Minibinder design review: HTH OST-type domain-containing protein from Mesorhizobium sp.

The target is an HTH OST-type domain-containing protein from Mesorhizobium sp.; the chain used here may be one domain of it.

Target sequence: MGFRSQPLPWRSSLTSPRPLQEAASLLRRAIAHAAIRDGWALIGEVELQLVRIGPDFDPRGYGVDSLLELVRRTRKFDVDLRDDTGPRLRLKRKASKQSGSADN

Starting minibinder sequence, the first template: SLEKKAEKIIKALQKLMRNMNNKKKLKKAEKAFEKEIKKLPGDVKKEVEGLYREMRKVRKELHSPKARRRLARVYRDLYRFLLEFLKAALKAQ

The predicted pose of the binder on its target:
């Protein structure tokens, strides 16, 4: 919290990376629209959907050089590397706690 | 619109690559992709024609792991170029 009229220090630094949680949300939306084969979405399909969601999307805004690295950094997705088709992605199965069902 | 042209040719390219191992479906997908090339504006069309020509040349080579990696690279270059075309079309709206 700052006083009114004080300088915005984060504004002076500029280029702070966007939060990885935002990237994970965009990636989940993109995968939801991507064609799925054998339970996986090809990275090219995910790229296409990301362009449709936000044509200004750029992994560098999140502090990484490539989409694949961004996907890995979020730690929310499985990545399968293949020479014939290129990388493919799927959402990790989340380790659901039993908190909701273990209640009285 | 340029956005719709970009999306159509991207989908045609995806279909071409999905059917790389099916001779009949590949021939059909190539014809569809070539039809979409003809609809592209001049400079974009020229670049796509060049990359597609290289992709077809690589595909005619002997089947080896090295040739498959070259094919994947040419496909990725073409796909990325078309994604940039789509981005430009979307930003122009």
């Amino acid at each position: 919290m700052g006083f009114r009229s004080q300088p915005l220090p984060w504004r002076s630094s500029l280029t702070s990376p966007r939060p990885l949680q935002e990237a994970a949300s965009l990636l989940r939306r993109a995968i939801a629209h991507a064609a799925i084969r054998d339970g996986w979405a090809l990275i090219g399909e995910v790229e296409l959907q990301l362009v449709r969601i936000g044509p200004d999307f750029d992994p560098r805004g999140y502090g990484v050089d490539s989409l694949l690295e961004l996907v890995r950094r979020t730690r929310k997705f499985d990545v399968d590397l293949r020479d014939d088709t290129g990388p493919r992605l799927r959402l990790k199965r989340k380790a659901s706690k039993q908190s909701g069902s273990a209640d009285n | 619109s340029l956005e719709k042209k970009a999306e159509k040719i991207i989908k045609a390219l995806q279909k071409l690559m999905r059917n790389m191992n099916n001779k009949k479906k590949l021939k059909k997908a190539e014809k569809a992709f070539e039809k979409e090339i003809k609809k592209l504006p001049g400079d974009v069309k020229k670049e796509v024609e060049g990359l597609y020509r290289e992709m077809r040349k690589v595909r005619k080579e002997l089947h080896s792991p090295k040739a498959r990696r070259r094919l994947a690279r040419v496909y990725r270059d073409l796909y990325r170029f078309l994604l940039e075309f789509l981005k430009a079309a979307l930003k122009a709206q």

Every structure and every verdict below is a structure prediction model's opinion of the interface; nothing here has been measured in a lab.

1. The first candidate makes three replacements in the template, all on the binder's helix 4: methionine in place of Tyr79, leucine in place of Lys87 and proline in place of Leu90. Predicted binding is greatly reduced, and the template stays as it was. In the template, Tyr79 packs against the target's Gly44 and hydrogen-bonds to its backbone, Lys87 lies along the target's Val51, and Leu90 covers Val51 and Pro55. With the replacements in, the model finds no placement it trusts, so there are no new contacts to read. Proline tends to break helices and may be a large part of the trouble, but the three changes came together and the loss cannot be divided among them.

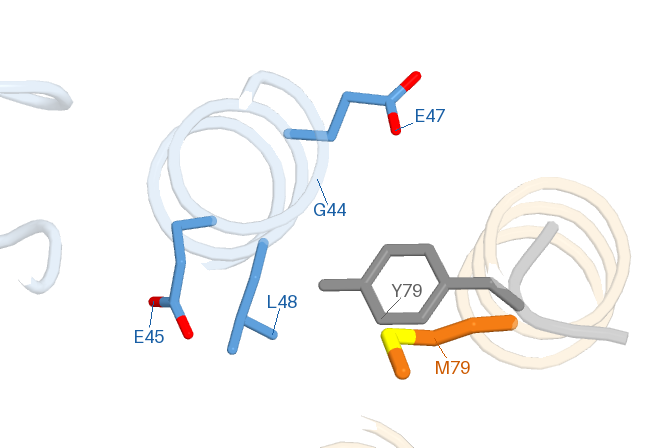
Methionine in place of binder Tyr79 (new side chain orange, old one gray), laid onto the earlier design's pose beside target residues Gly44, Glu45, Glu47 and Leu48 (blue). Here and below, any dashes link polar atoms that lie close in one sampled model; some don't hold up in repeat predictions, and the text doesn't count them.

2. Here a single replacement is made on helix 4: phenylalanine in place of Tyr79. The candidate is inferior to the template by the score, and the template is kept. Tyr79 does two things in the template, packing on the target's Gly44 and hydrogen-bonding to that residue's backbone. Phenylalanine keeps the packing and loses the hydrogen bond. The two side chains differ only by the hydroxyl group, so the likely reason is that this polar contact matters and an aromatic ring alone does not replace it.

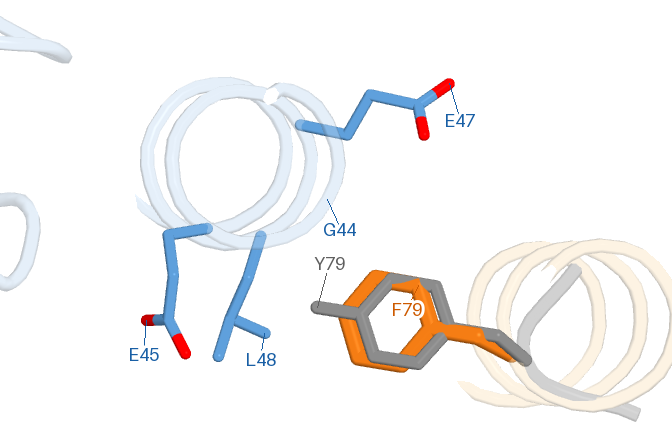
Phenylalanine in place of binder Tyr79, with target residues Gly44, Glu45, Glu47 and Leu48.

3. This candidate carries glycine in place of Ala72, proline in place of Leu83 and methionine in place of Lys91, all along helix 4. It is far less likely to bind, by the model, and is not carried forward. Ala72 has no steady contact with the target in the template. Leu83 packs on the target's Glu47 and Leu48, while Lys91 packs on Pro55 and forms a salt bridge with Asp56. None of this can be followed into the candidate, because the model is not confident of any bound arrangement. Glycine and proline both tend to destabilize a helix, which may explain much of the loss, though methionine also gives up the charge that faced Asp56, and the three effects are not separated.

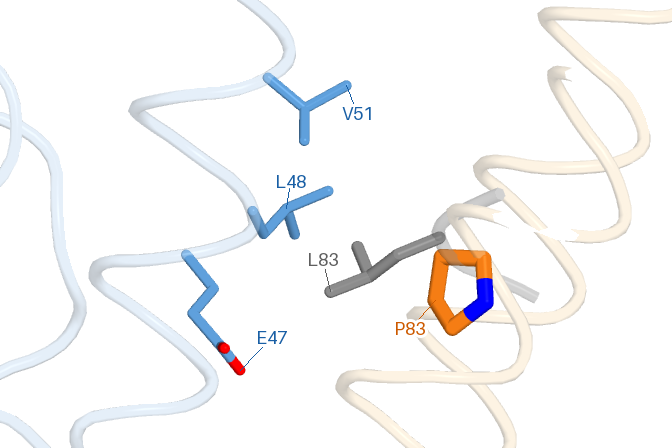
Proline in place of binder Leu83, laid onto the earlier design's pose, with target residues Glu47, Leu48 and Val51.

4. Position 79 is tested alone again, with glutamine in place of Tyr79. The change is predicted to impair binding, and the template stands. Glutamine is polar and could in principle form hydrogen bonds, yet the hydrogen bond to the backbone of the target's Gly44 is gone and only slight contact with Gly44 and Glu47 remains. Nearby on helix 1, Lys11 moves from beside the target's Arg52 to pack on Leu48, and Gln14 now packs on Glu45 where it had hydrogen-bonded to it. A reasonable inference is that glutamine, lacking an aromatic ring, fills this spot poorly.

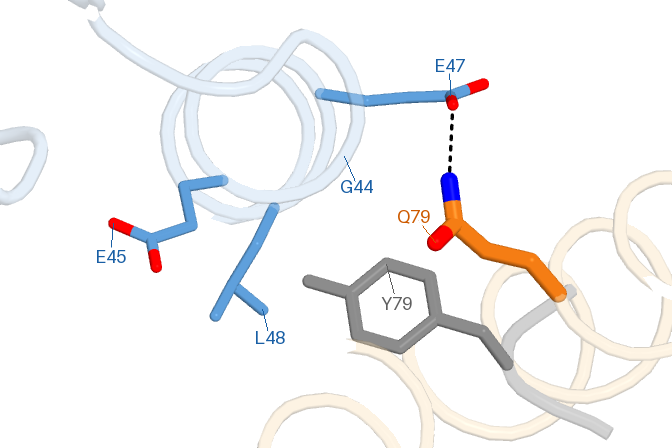
Glutamine in place of binder Tyr79, with target residues Gly44, Glu45, Glu47 and Leu48.

5. Two replacements are combined on different helices: histidine in place of Gln14 on helix 1, and leucine in place of Lys91 on helix 4. The pair is expected to reduce affinity relative to the template, which is retained. Gln14's hydrogen bond to the target's Glu45 gives way to packing on Gly44, Glu45 and Leu48. At position 91, packing on Pro55 survives but the salt bridge with Asp56 is lost. The binder's Arg68 gains a salt bridge with the target's Asp84, and Leu83 trades Leu48 for Val51. Losing a charge pair at Asp56 is a plausible cause, since leucine cannot form one, but the histidine may contribute too.

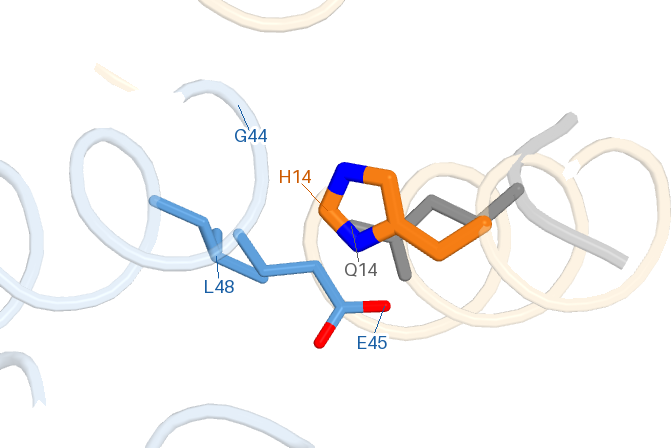
Histidine in place of binder Gln14, with target residues Gly44, Glu45 and Leu48.

6. Only one residue changes in this candidate: isoleucine in place of Lys87, on helix 4. By the score it is far inferior, so the template is unchanged. Lys87 packs on the target's Val51, and a greasy side chain might seem a natural partner for valine. The model, however, no longer commits to a bound pose, so no isoleucine contacts can be described. The template's contacts do not explain so large a drop; a tentative reading is that this position benefits from a long, charged side chain more than from a purely hydrophobic one.

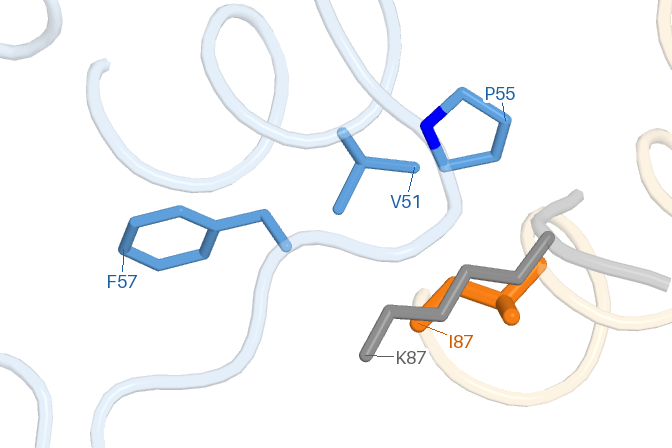
Isoleucine in place of binder Lys87, with target residues Val51, Pro55 and Phe57.

7. The seventh candidate puts tyrosine in place of Arg18 on helix 1 and alanine in place of Arg76 on helix 4. Predicted binding falls sharply, and neither replacement is kept. In the template Arg18 sits near the target's Arg37, two positive charges close together, and Arg76 has no steady contact with the target. Removing either arginine therefore breaks no favorable contact that can be seen. With the replacements the model offers no reliable pose, and the contacts do not explain the loss or show which change is responsible.

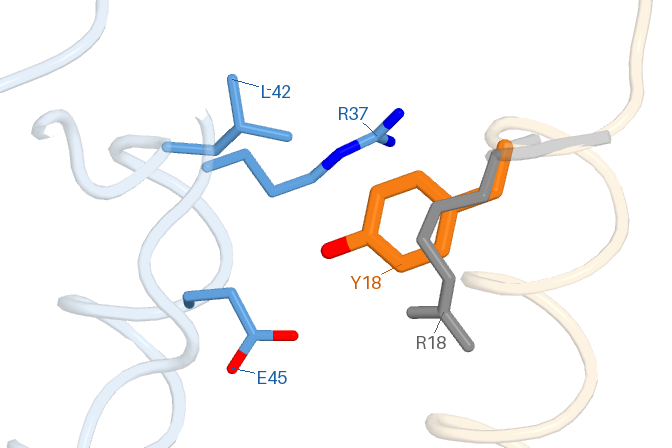
Tyrosine in place of binder Arg18, laid onto the earlier design's pose, with target residues Arg37, Leu42 and Glu45.

8. Three replacements go in together: tyrosine in place of Gln14 on helix 1, with glycine in place of Leu83 and tyrosine in place of Lys91 on helix 4. The candidate is much less likely to bind, by the model, and the template carries on. The template side chains at risk are Gln14, hydrogen-bonded to the target's Glu45; Leu83, packed on Glu47 and Leu48; and Lys91, packed on Pro55 and paired with Asp56. No dependable interface is predicted afterward. Glycine removes the whole leucine side chain from the middle of the contact surface, which probably hurts, but the tyrosines cannot be cleared of blame.

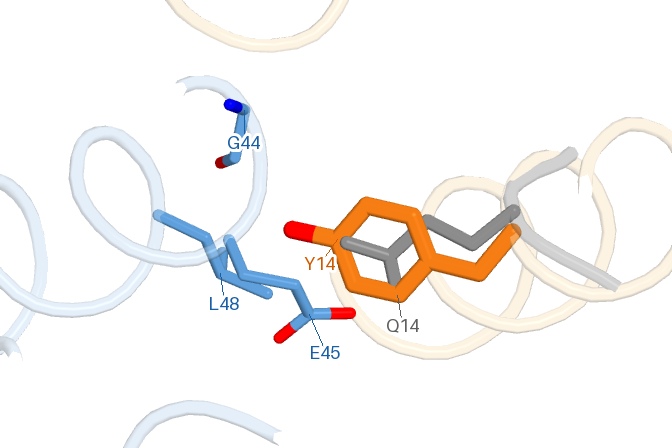
Tyrosine in place of binder Gln14, laid onto the earlier design's pose, with target residues Gly44, Glu45 and Leu48.

9. Helix 1 receives two isoleucines, one in place of Lys11 and one in place of Gln14. Predicted binding is unchanged, so the template is not replaced. Lys11 had been close to the target's Arg52, a pairing of like charges; isoleucine there packs on Leu48 instead. At position 14, the hydrogen bond to Glu45 becomes packing on the same residue. Glu7 now packs on Arg52, and Tyr79 gains packing and a hydrogen bond at Glu47, while Leu83 loses its contact with Leu48. Gains and losses seem to balance, though this pair alone cannot show what each isoleucine contributes.

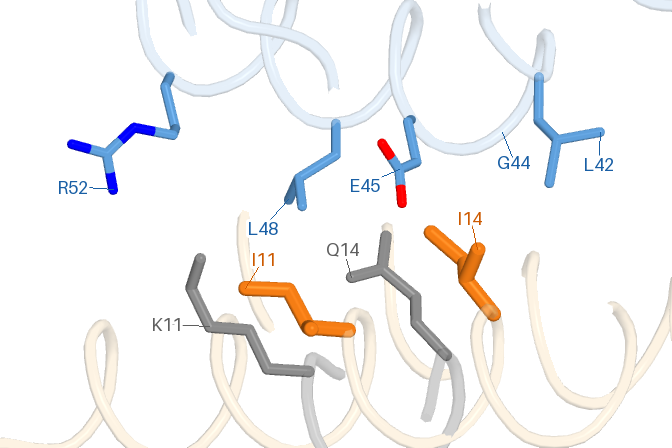
Isoleucine in place of binder Gln14 and of binder Lys11, with target residues Leu42, Gly44, Glu45, Leu48 and Arg52.

10. A single, conservative replacement follows on helix 4: methionine in place of Leu83. It is predicted to impair binding, and leucine stays in the template. Leucine packs on the target's Glu47 and Leu48; methionine keeps only Glu47. The whole pose also shifts. Glu3 gains a salt bridge with the target's Arg52 and Lys11 moves onto Leu48, but Gln14 loses its hydrogen bond to Glu45 and Tyr79 loses its packing on Gly44. Methionine is also hydrophobic, so greasiness alone is not enough; its longer, more flexible shape may suit this spot less well.

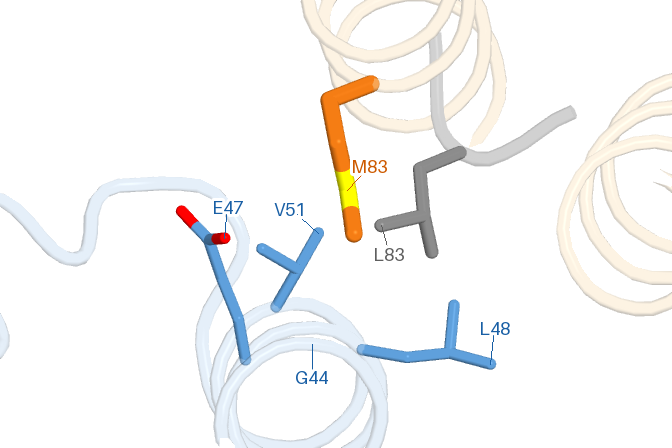
Methionine in place of binder Leu83, with target residues Gly44, Glu47, Leu48 and Val51.

11. The next candidate has lysine in place of Arg18 on helix 1 and valine in place of Tyr79 on helix 4. It is far inferior to the template, which is kept. Lysine preserves the positive charge that Arg18 holds near the target's Arg37, so that replacement does nothing to relieve the like-charge pairing. Valine is much smaller than tyrosine and has no polar group with which to renew the hydrogen bond to the backbone of Gly44. That second loss is the easier one to connect with the result, but the model gives no trustworthy pose, and the two changes are not tested apart.

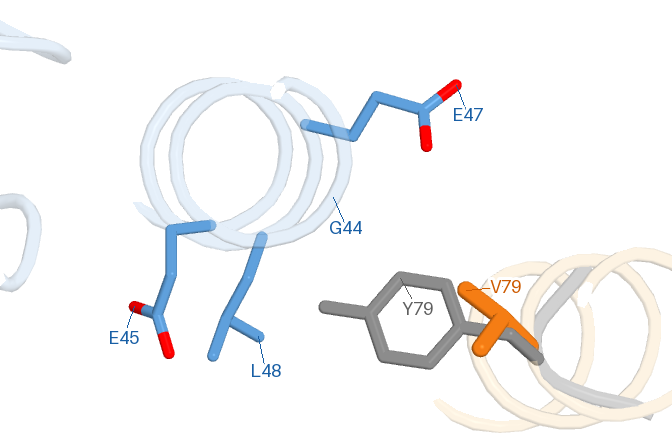
Valine in place of binder Tyr79, laid onto the earlier design's pose, with target residues Gly44, Glu45, Glu47 and Leu48.

12. Lysine again stands in place of Arg18 on helix 1, now joined on helix 4 by leucine in place of Phe85 and alanine in place of Leu90. A large loss of affinity is expected, and the template remains. Phe85 has no steady contact with the target, whereas Leu90 packs on both Val51 and Pro55. Alanine is too small to cover what leucine covered, which offers one likely reason. It is only a partial account, because no confident arrangement is predicted and the other two replacements may also have a share.

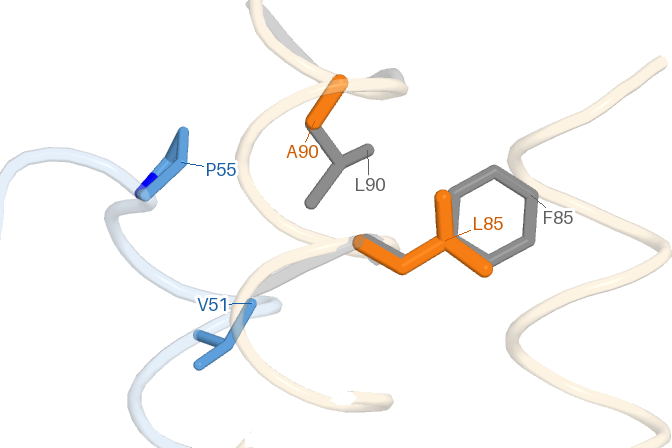
Alanine in place of binder Leu90 and leucine in place of binder Phe85, laid onto the earlier design's pose, with target residues Val51 and Pro55.

13. Tryptophan in place of Arg18 on helix 1 is combined with glutamine in place of Tyr79 and leucine in place of Lys87 on helix 4. Predicted binding is severely reduced, and none of the three is adopted. The template's Arg18 lies by the target's Arg37, Tyr79 holds Gly44, and Lys87 packs on Val51. Glutamine at 79 was already unfavorable by itself, so it probably contributes here. The result is worse than that single change gave, which suggests that the other replacements add harm, but without a reliable pose the contacts cannot say how.

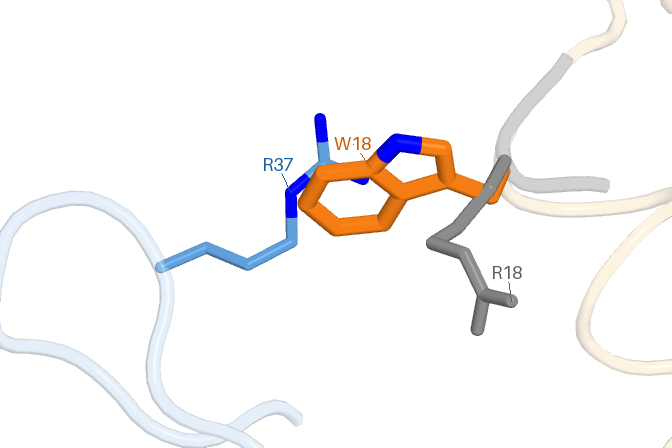
Tryptophan in place of binder Arg18, laid onto the earlier design's pose, with target residue Arg37.

14. This candidate places lysine at three positions' worth of scrutiny only twice: in place of Glu7 and in place of Arg18, both on helix 1, with methionine in place of Leu90 on helix 4. It is much less likely to bind, by the model, and the template is untouched. Glu7 forms a salt bridge with the target's Arg52, and lysine would set a positive charge against a positive charge there. That reversal is a plausible source of harm. Leu90's packing on Val51 and Pro55 is altered at the same time, however, and no dependable pose exists to apportion the loss.

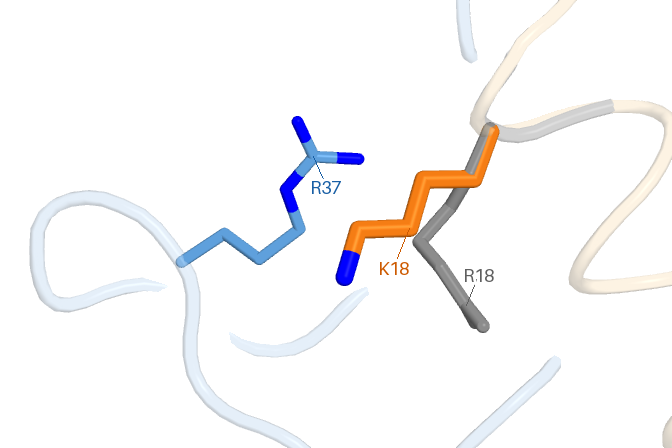
Lysine in place of binder Arg18, laid onto the earlier design's pose, with target residue Arg37.

15. Isoleucine in place of Gln14, on helix 1, is now tried alone. Predicted binding is improved, and this candidate becomes the new template. The hydrogen bond from Gln14 to the target's Glu45 disappears, replaced by packing on Gly44 and Glu45. Around it, Glu7 packs on Arg52, Lys11 packs on Leu48, and Leu83 shifts from Leu48 to Val51. Hydrophobic packing here seems worth more than the single polar contact it replaces. Since the same isoleucine joined with one at position 11 brought no gain, keeping Lys11 looks preferable.

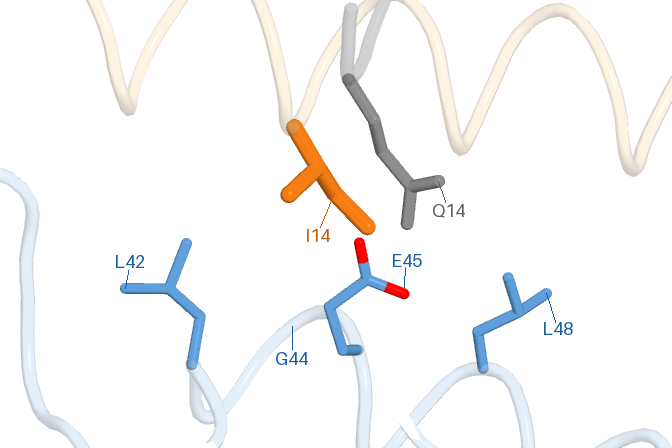
Isoleucine in place of binder Gln14, with target residues Leu42, Gly44, Glu45 and Leu48.

16. Built on the Ile14 template, this candidate adds glutamate in place of Lys15 on helix 1 and arginine in place of Lys87 on helix 4. It is superior by the score, and both replacements enter the template. Lys15 had no steady contact with the target; Glu15 comes only marginally into touch with Arg37. The clearer change is at 87, where arginine keeps the packing on Val51 and adds hydrogen bonds to the backbone of Pro55 and Phe57. Those extra polar contacts are a likely reason for the gain, although the glutamate's share is not isolated.

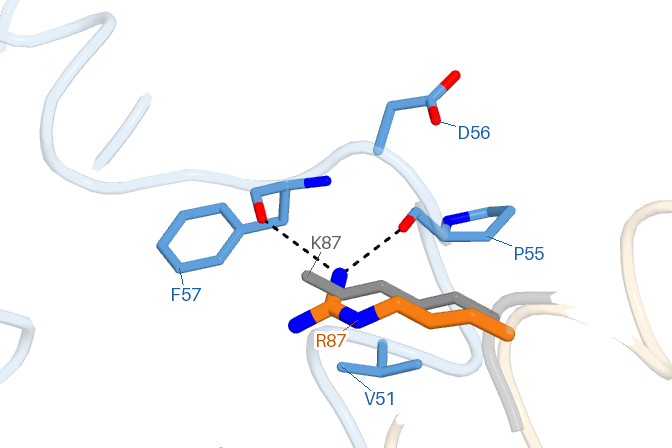
Arginine in place of binder Lys87, with target residues Val51, Pro55, Asp56 and Phe57.

17. Three replacements are added to that template: aspartate in place of Arg18 on helix 1, and arginine in place of both Ala72 and Lys91 on helix 4. Together they are expected to enhance affinity, and all three are carried forward. Arg18 had packed on the target's Arg37 despite the matching charge; Asp18 forms a salt bridge with Arg37 and packs on it and on Leu42. Arg72 makes only light contact with Asp83 and Asp84. Arg91 keeps the packing on Pro55 and the salt bridge with Asp56, and adds a hydrogen bond to the backbone of Pro55. Better charge matching probably helps, but the credit belongs to the set.

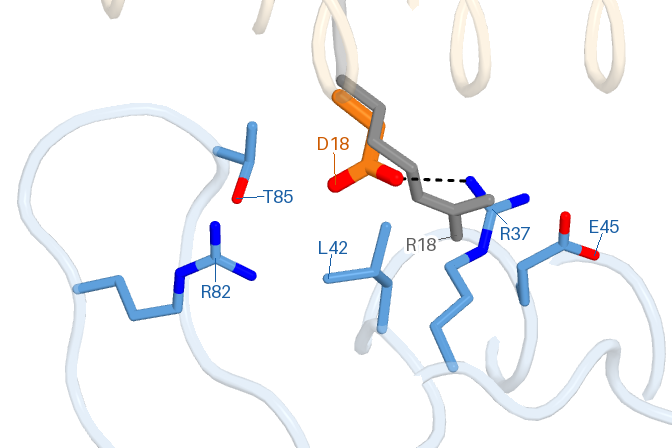
Aspartate in place of binder Arg18, with target residues Arg37, Leu42, Glu45, Arg82 and Thr85.

18. Two helix 4 residues of the updated template are changed: lysine in place of Leu86 and asparagine in place of Arg91. The candidate is far less likely to bind, by the model, and the template keeps both original residues. Leu86 packs on the target's Val51, and Arg91 packs on Pro55, hydrogen-bonds to its backbone and pairs with Asp56. Lysine brings charge to a hydrophobic contact, while asparagine has no charge to offer Asp56. Either could be damaging, but the predicted pose is not reliable enough to tell them apart.

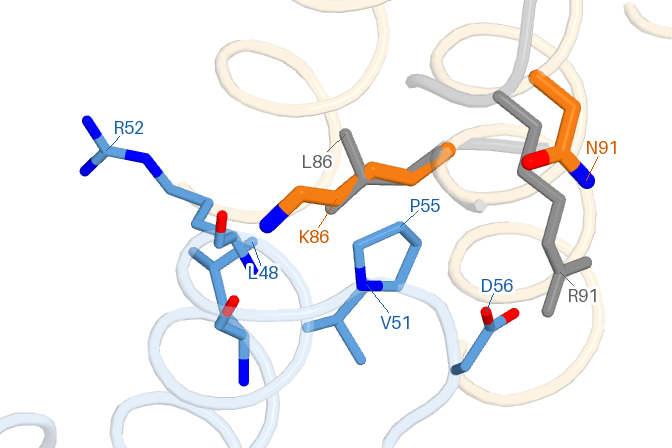
Asparagine in place of binder Arg91 and lysine in place of binder Leu86, laid onto the earlier design's pose, with target residues Leu48, Val51, Arg52, Pro55 and Asp56.

19. The last candidate combines tryptophan in place of Glu15 on helix 1 with tyrosine in place of Arg72 and serine in place of Tyr79 on helix 4. It is predicted to impair binding, and the template is not altered. Glu15, by now in a salt bridge with the target's Arg37, gives way to a tryptophan with no steady contact. Tyr72 packs on Gly86 where Arg72 had lightly met Asp83 and Asp84. Tyr79 had packed on Gly44 and Glu47 and hydrogen-bonded to the backbone of Gly44 and Leu48; Ser79 has only a faint contact with Glu47. Arg87 also loses its hydrogen bond to the backbone of Phe57. Serine's small size is a likely factor, alongside the lost charge at 15.

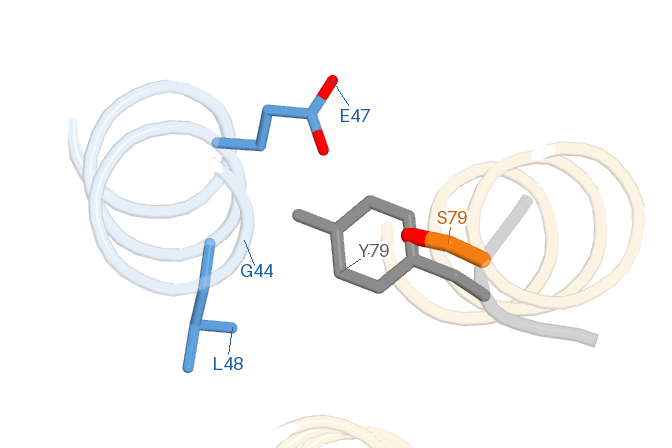
Serine in place of binder Tyr79, with target residues Gly44, Glu47 and Leu48.

The best design overall is therefore the template set by candidate 17. It differs from the starting minibinder by Ile14, Glu15, Asp18, Arg72, Arg87 and Arg91, and its predicted binding is far better than the start's.

Final minibinder sequence: SLEKKAEKIIKALIELMDNMNNKKKLKKAEKAFEKEIKKLPGDVKKEVEGLYREMRKVRKELHSPKARRRLRRVYRDLYRFLLEFLRAALRAQ

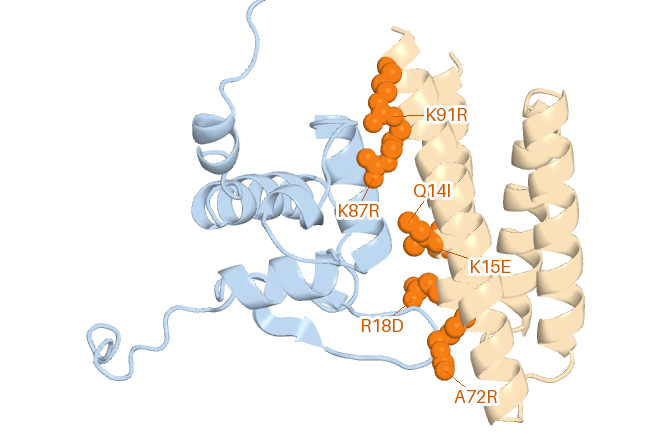
The whole final complex, with the target in pale blue, the binder in pale orange and the side chains that differ from the start as orange spheres.

What this target wants from a binder, as far as the predictions go, is a hydrophobic strip flanked by well-matched charges. The strip is carried by Ile10 and Ile14 on helix 1 and by Leu83, Leu86 and Leu90 on helix 4, which meet the target's Leu48, Val51 and Pro55 and the surface at Gly44 to Glu47. Isoleucine at 14 is supported by a test of its own. So is leucine over methionine at 83. The case for leucine at 86 and 90 rests on combined changes only, and Ile10 was never varied.

Position 79 favors tyrosine: phenylalanine and glutamine each did worse alone, which suggests that both the ring and the hydroxyl matter next to Gly44. Position 87 favors a long, positively charged side chain, with isoleucine strongly disfavored alone and arginine present in an improved pair. At 91, arginine appears in an improved set, and every candidate that gave up the positive charge facing Asp56 fared worse, though always with other changes.

On helix 1, the predictions favor acidic residues facing the target's arginines: Glu7 toward Arg52, and Glu15 and Asp18 toward Arg37. These too were tested only in combination. Lysine, tyrosine and tryptophan at 18 all appeared in poor candidates, none of them alone. Lys11 is best left in place beside Ile14.

The things to avoid are proline or glycine within helix 4, small or charged residues in the hydrophobic strip, and positive charges set against Arg37 or Arg52.